# Mutations in a minibinder against a DUF3846 domain-containing protein

The starting design was a 66-residue minibinder that laid its fourth strand along a strand of the target, a DUF3846 domain-containing protein from Eubacteriales, and rested its helix against a short helical stretch nearby. Every structure and binding outcome described here was computed, and none was measured.

Target sequence: MKVLMVEPGKSPYAAEIESGLKSLQAAVGGDIQAVYPYEDPVALICNEEGKLMGLPLNRALFDDDGHIYDIVSGNFLIVGLGEEDFTDLSPDLMEKYGEQFKYPEKFARIAGEIIAVKQPATNEHREKPMMHHSGPDL

Starting design: GPRKVYIREKVSDNEALVIRVLGGHLHAYTLNLDTGFELLRQYIDVRHMRDREIRALAERLARRLR

The predicted pose of the binder on its target:
């Protein structure tokens, strides 16, 4: 199952995981919670106990007026919605949510309000450059 | 209701952990004692919780966030 992985302090990445509850639980580090904050046929899968466990803040969720109404704690995934189950995230939705979550967030309190502060994108998950030797592994 | 502080403890030479309720939400944040900057660490809706439950939650979070 193709998913978008979103980790605190990091840019998201595409991953392929086994389907089923155990694989989702492993990805978030505990029991899962599914939420549906978007109109697209996707679910946001996070740790059900992430806030109580003190997992680091990841990304904010915004209402229609652009105000933060929740902040997801810990790792989360974006997955596709099928008729009866979670399914592959389509290539178009992978690109859309990859762009939406591209910049990690930190959160500040300013004058009693919560502000999401965008951080630089992380590219440290890029594969190592290929060494273009004419020889083998020397 | 009034702003209530449940936890305020120094966690390093220049930082304190603060846990309080504002606007029906528990805020846990690191206060920079030199600049006054407040970095949010947790944000939980507690509108359905009694004071005793909020205090127990704050104490648990303090142990995890220190």

Binder E38 and L40 paired through their backbones with target R109 and F107, while binder H27, Y29 and E38 gathered around the side chain of that arginine. Further along the strand, binder Q42, Y43 and I44 met target K51. From the helix, binder L61, R64 and L65 covered target L52, M53 and G54. Each mutant was compared with the current lead, initially this design.

## E38W

Tryptophan replaced binder E38, which lay against target R109 and held it by both a salt bridge and a backbone hydrogen bond. In the E38W mutant, predicted recognition of the target was far poorer. No reliable bound arrangement emerged, but losing the negative charge beside the arginine was a likely cause.

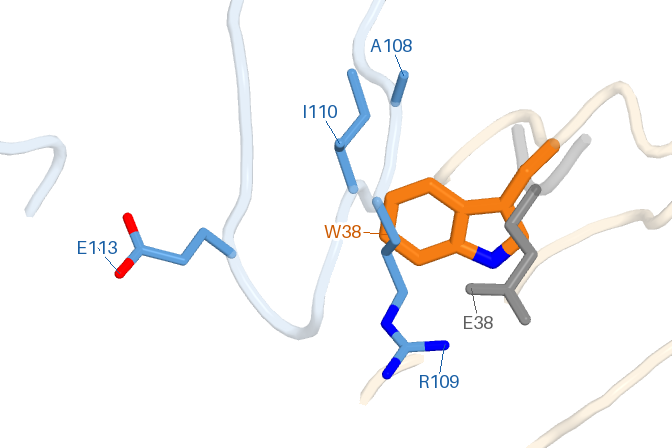
E38W laid onto the earlier design's pose, with the old side chain gray, the new one orange, and target A108, R109, I110 and E113 blue. Dashes in these pictures mark polar contacts in a single prediction; the text goes by what most predictions agree on, which may be fewer bonds.

## L57R and L65F

Two leucines on the binder helix changed together: L57, which grazed target L52, became arginine, and L65, which rested on target G54, became phenylalanine. The pair was predicted to impair binding severely. The binder could not be placed with confidence, and this mutant alone could not distinguish a cost of added charge from one of added bulk.

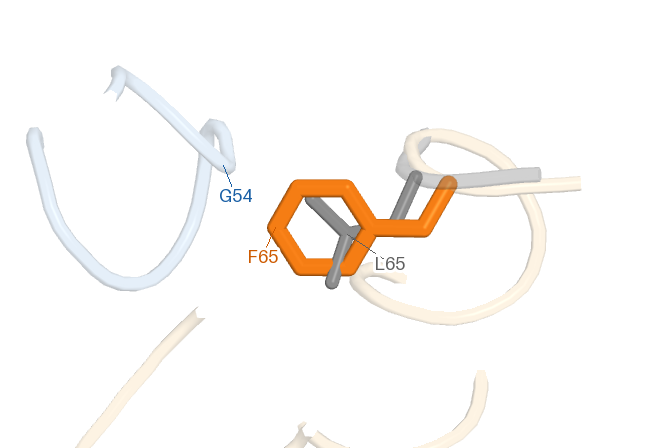
Binder L65F beside target G54.

## R41L

Binder R41, on the fourth strand, only brushed target L57 and was changed to leucine. Bearing R41L, the binder was predicted to bind more strongly, and it became the current lead. The new side chain made equally light contact, so the contacts did not explain the gain. A modest nonpolar residue may have suited the neighbouring target leucine better than a long, charged one.

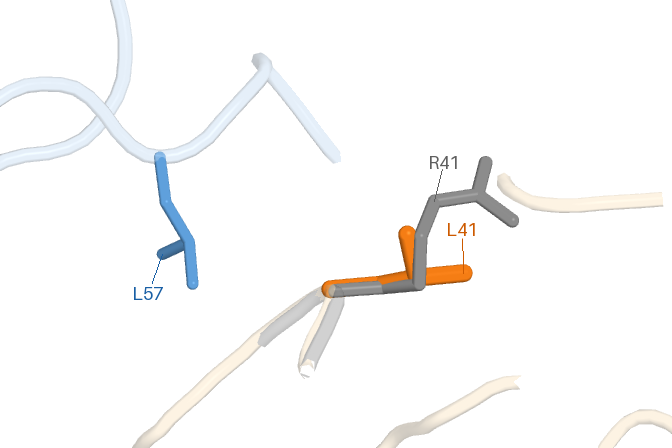
Binder R41L beside target L57.

## L40F and L61M

Phenylalanine replaced binder L40, which sat among target L57, F107, R109 and I114, and methionine replaced binder L61, by now only skimming target K51, L52 and G54. In this mutant, modelled recognition was much poorer.

F40 kept the backbone bond to target F107 but exchanged target L57 for A108, and M61 settled on target G54. Binder H27 and Y29 lost their packing against target I114 and R109, respectively. The larger ring may have displaced its neighbours, although a contribution from M61 could not be excluded.

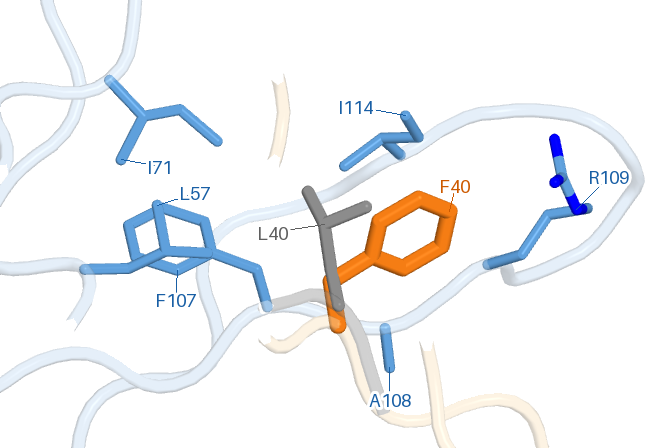
Binder L40F among target L57, I71, F107, A108, R109 and I114.

## I44E

Binder I44, which leaned against target K51, became glutamate. I44E was computed to weaken binding greatly, and it gave no dependable model of the complex. An acid can pair with a lysine, but lysine also offers a hydrocarbon stem, and the isoleucine may have been using that. Its branched side chain also favors strand geometry more than glutamate does.

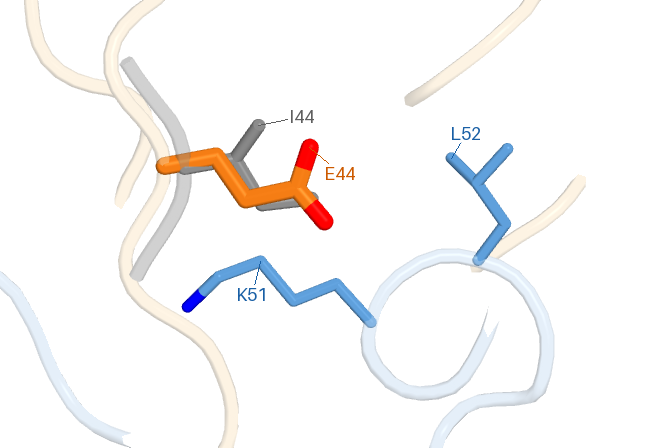
I44E laid onto the earlier design's pose, near target K51 and L52.

## E38K

Lysine reversed the charge of binder E38, the salt-bridge partner of target R109. With this substitution, the binder was expected to bind far less strongly. Its position on the target was uncertain. The mutation presumably replaced attraction with repulsion, in a region where binder R20 already put positive charge close to the target arginine.

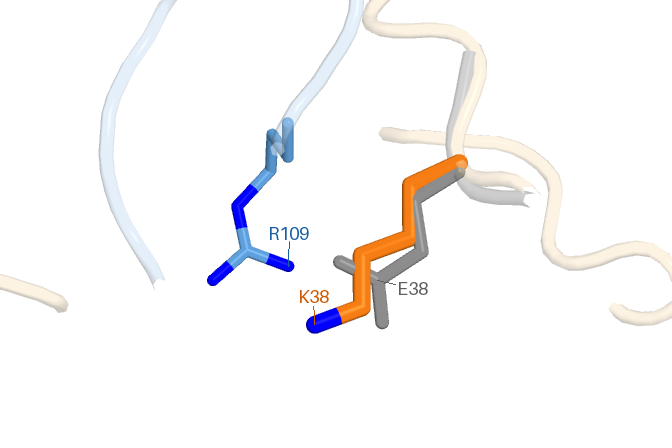
Binder E38K beside target R109.

## L41F

The recently introduced binder L41, in slight contact with target L57, was enlarged to phenylalanine. In the L41F mutant, computed recognition was far poorer, so leucine stayed. The ring still only grazed target L57, while neighbouring binder Q42 lost its packing against target K51. These small shifts hardly explained so large a drop, but hydrophobicity alone was apparently not enough at this position.

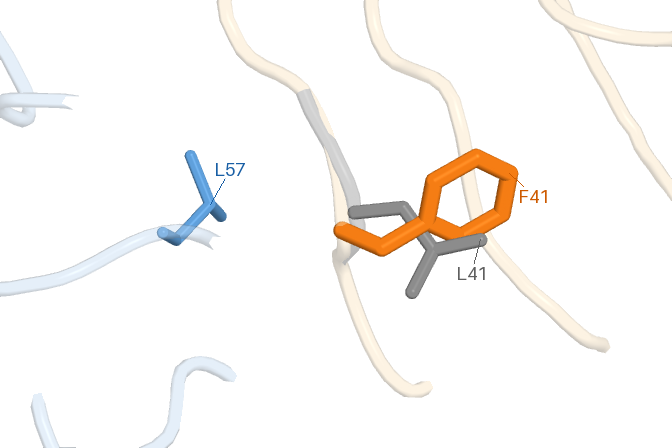
Binder L41F beside target L57.

## I44R

Arginine took the place of binder I44 and its nonpolar contact with target K51. I44R was predicted to impair binding heavily, and no trustworthy pose was found. Repulsion from the lysine could have contributed, but glutamate had fared badly too. The simpler inference was that both charged residues lacked the packing or strand preference of isoleucine.

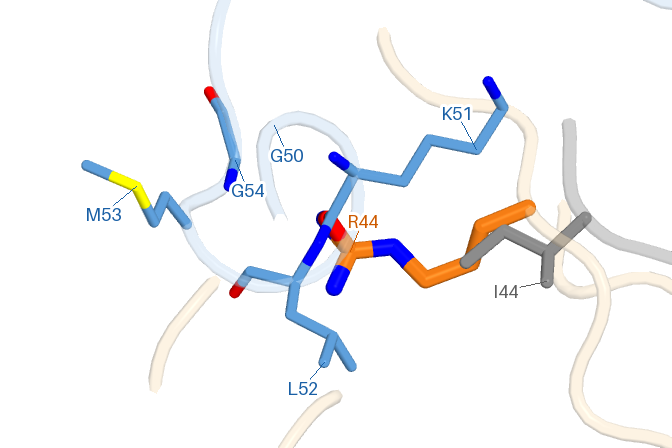
Binder I44R with target G50, K51, L52, M53 and G54.

## L39F and L40A

Binder L39, at the fringe of target F107, grew to phenylalanine, while binder L40, nestled among target L57, F107, R109 and I114, shrank to alanine. Carrying both, the binder was predicted to hold the target much less strongly. No convincing complex resulted. Alanine would be too short to fill the space left by leucine, a plausible explanation, though the two mutations were not separated.

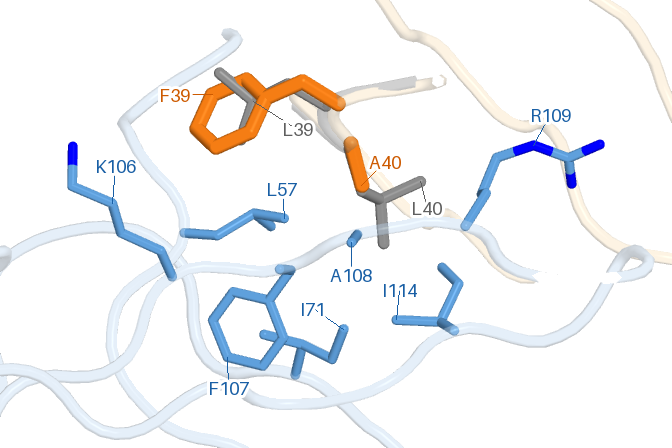
Binder L40A and L39F with target L57, I71, K106, F107, A108, R109 and I114.

## L40Y and Q42Y

Tyrosine replaced both binder L40, in its largely hydrophobic site, and binder Q42, which in the current lead lay against target K51 and hydrogen-bonded to target S73 and the backbone of L55. Predicted recognition was far poorer in this mutant.

Like phenylalanine before it, Y40 kept the strand pairing but left target L57 for A108. Y42 gave up the glutamine's contacts to lie on target G54 and bond to its backbone. Binder L39 picked up target K106, but binder H27 lost its hold on target R109 and I114, and Y29 its packing on that arginine. Either ring, or both, may have been too bulky for the strand to seat as before.

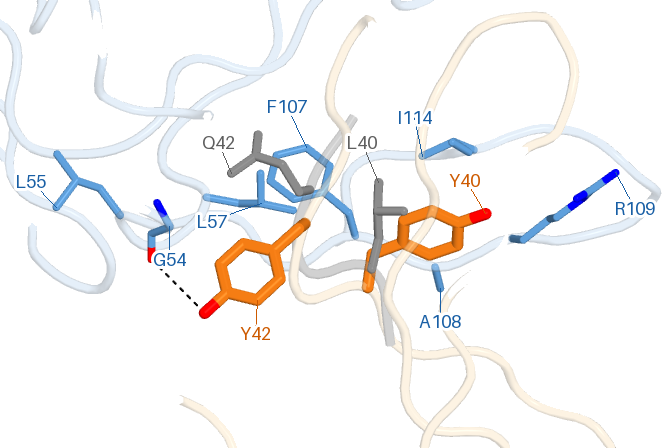
Binder L40Y and Q42Y with target G54, L55, L57, F107, A108, R109 and I114.

## H27R

On the third strand, binder H27 hydrogen-bonded to target R109 and rested against target I114. Changing it to arginine was predicted to reduce binding sharply. R27 made neither contact and brought its positive charge close to target R109, from which binder R20, Y29 and L40 all drew away. Binder Q42 gained contacts with target G54, but these seemingly could not offset the disruption around the arginine.

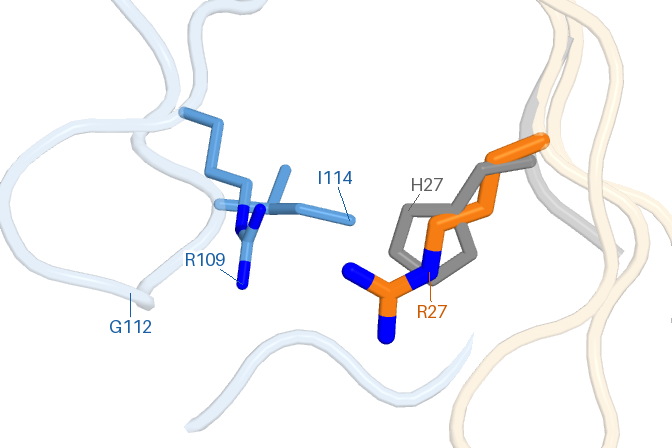
Binder H27R with target R109, G112 and I114.

## E38W on the R41L background

Tryptophan again replaced binder E38, the acidic partner of target R109, now with L41 present. This binder was computed to bind far less strongly than the current lead. It had no well-defined placement, suggesting that the leucine further along the strand could not compensate for a missing salt bridge.

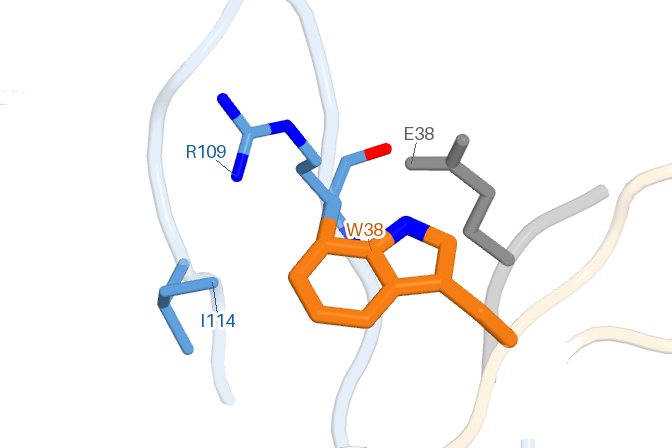
Binder E38W with target R109 and I114.

## Y43T

Binder Y43 covered target I71 and I114, and its backbone hydrogen-bonded to target K51. With threonine there, modelled recognition was much poorer. T43 scarcely reached target K51 and I71, and binder R20 no longer sat near target R109. Threonine is comfortable in strands, so the likelier problem was the loss of a broad ring spanning the target's isoleucines.

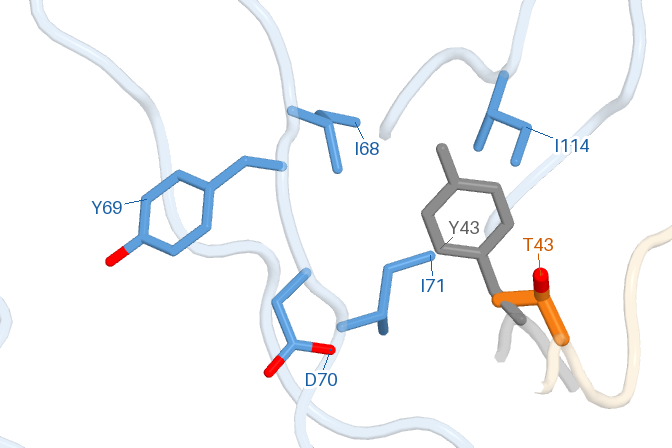
Binder Y43T with target I68, Y69, D70, I71 and I114.

## L65F

Binder L65, which in the current lead only just reached target G54, became phenylalanine, this time as a single mutation. L65F was predicted to improve binding, and it joined R41L in the current lead.

F65 lay more fully against target G54, although binder Q42 lost its bond to the backbone of target L55. Glycine leaves the backbone accessible, and a flat ring may have covered it better. The result also pointed to L57R as the liability in the earlier pair, with the caveat that that mutant lacked R41L.

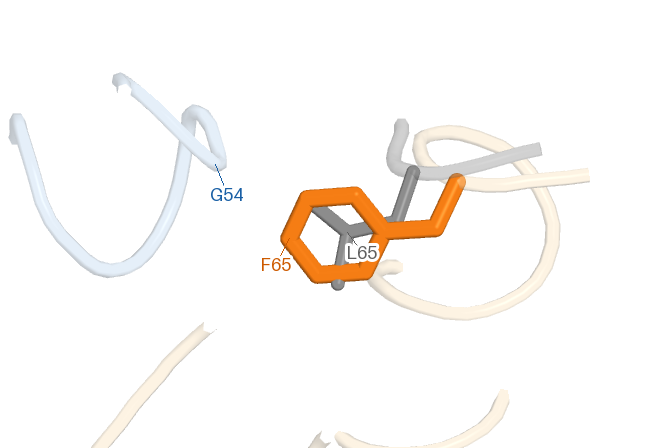
Binder L65F beside target G54.

## Y29K and F65W

Lysine replaced binder Y29, which flanked target R109, and tryptophan replaced binder F65 over target G54. Bearing both, the binder was expected to bind much more weakly. The complex was too uncertain to read contacts from. Another positive charge near the target arginine would fit the pattern of E38K and H27R, but an oversized ring on the helix could also have mattered.

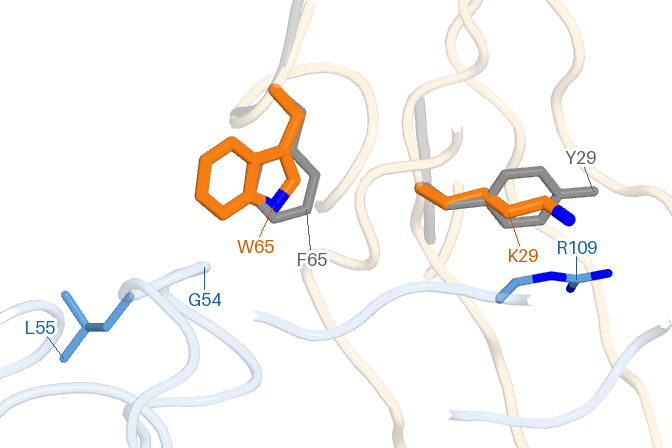
F65W and Y29K laid onto the earlier design's pose, with target G54, L55 and R109.

## E38W on the R41L and L65F background

Binder E38, still salt-bridged to target R109, was once more exchanged for tryptophan. Predicted recognition was again far poorer, with no credible bound pose. The agreement across backgrounds, together with E38K, suggested that the interface depended on the glutamate side chain, since either replacement could in principle have made the backbone bond.

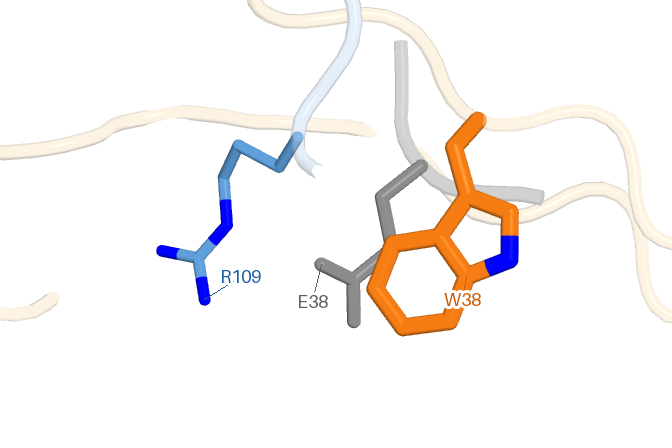
E38W laid onto the earlier design's pose, beside target R109.

## L22H and F37W

Binder L22, on the second strand against target G112, became histidine, and binder F37, on the fourth strand against target A108, became tryptophan. Together they were computed to strengthen binding, and both were carried into the current lead.

H22 stayed against the target's G112 loop, while W37 rested on target I110 instead of A108. The larger ring may have found more nonpolar surface on the isoleucine, and histidine offered a flat face to the glycine. Neither mutation was tested alone, so the gain belonged to the pair.

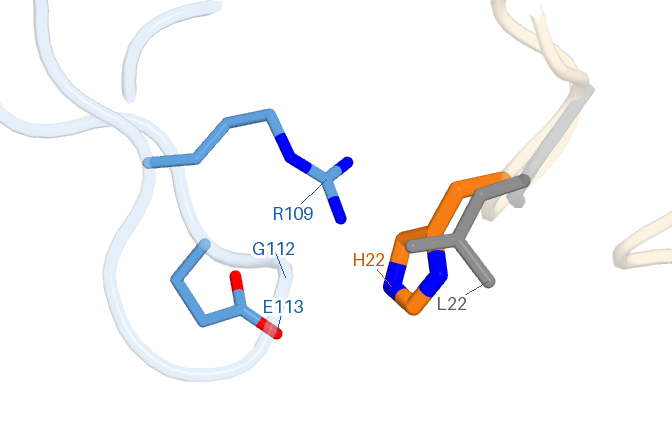
Binder L22H with target R109, G112 and E113.

## H27L and R60E

Leucine replaced binder H27, the partner of target R109 and I114. Glutamate replaced binder R60, which reached from the helix to lie on target L52 and hydrogen-bond to its backbone. With these substitutions, the binder was predicted to bind less strongly, and they were not kept.

L27 preserved the contact with target I114 but could not hydrogen-bond to R109, and binder L40 lost its packing on that arginine. E60 made no lasting contact. New hydrogen bonds from binder Y29 to target R109 and from binder R64 to the backbone of target L52 may have cushioned the loss, which could not be assigned to either mutation.

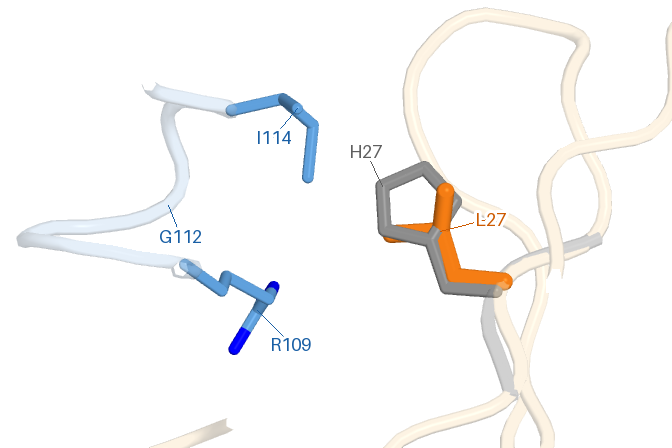
Binder H27L with target R109, G112 and I114.

## L39M

Binder L39, only lightly touching target F107, became methionine. In the L39M mutant, predicted recognition was essentially intact, and the current lead was retained. M39 rested on target A108, but this exchange between similarly sized nonpolar side chains apparently mattered little.

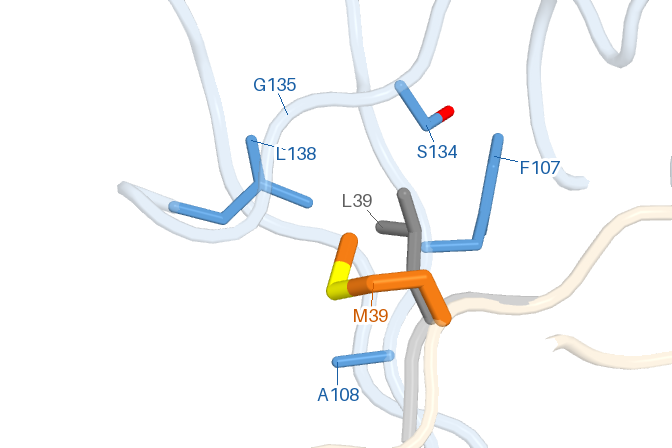
Binder L39M with target F107, A108, S134, G135 and L138.

## The resulting design and what the target favored

The best design carried L22H, F37W, R41L and L65F. It was predicted to bind far better than the start, with a confidently modelled interface.

Final design: GPRKVYIREKVSDNEALVIRVHGGHLHAYTLNLDTGWELLLQYIDVRHMRDREIRALAERLARRFR

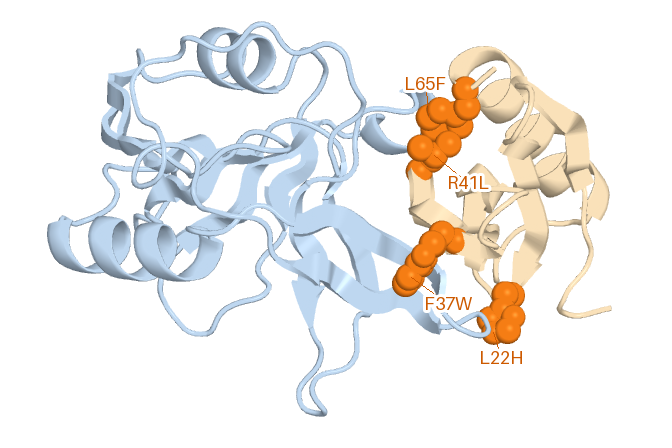
The whole final complex, with the target pale blue, the binder pale orange, and side chains that differ from the start as orange spheres.

The predictions favored a binder strand paired with target F107 and R109, with complementary side chains around that arginine: glutamate at binder position 38 for the salt bridge, histidine at 27 for a hydrogen bond and, less certainly, tyrosine at 29 for packing. Along the binder strand they favored leucine at 41, a tyrosine ring at 43 over target I71 and I114, and isoleucine at 44 against target K51. Binder L40 and the hydrogen-bonding Q42 also appeared to carry the interface, though both were changed only in double mutants.

The edges offered more freedom. Phenylalanine at binder position 65 was preferred over leucine against target G54, binder H22 and W37 were favored as a pair, and position 39 accepted leucine or methionine. The predictions argued against removing the acid at 38, adding positive charge near target R109, placing either charge at 44, shrinking 43 to threonine or enlarging 41 to phenylalanine. More tentatively, they disfavored an aromatic residue or alanine at 40, and arginine at binder position 57.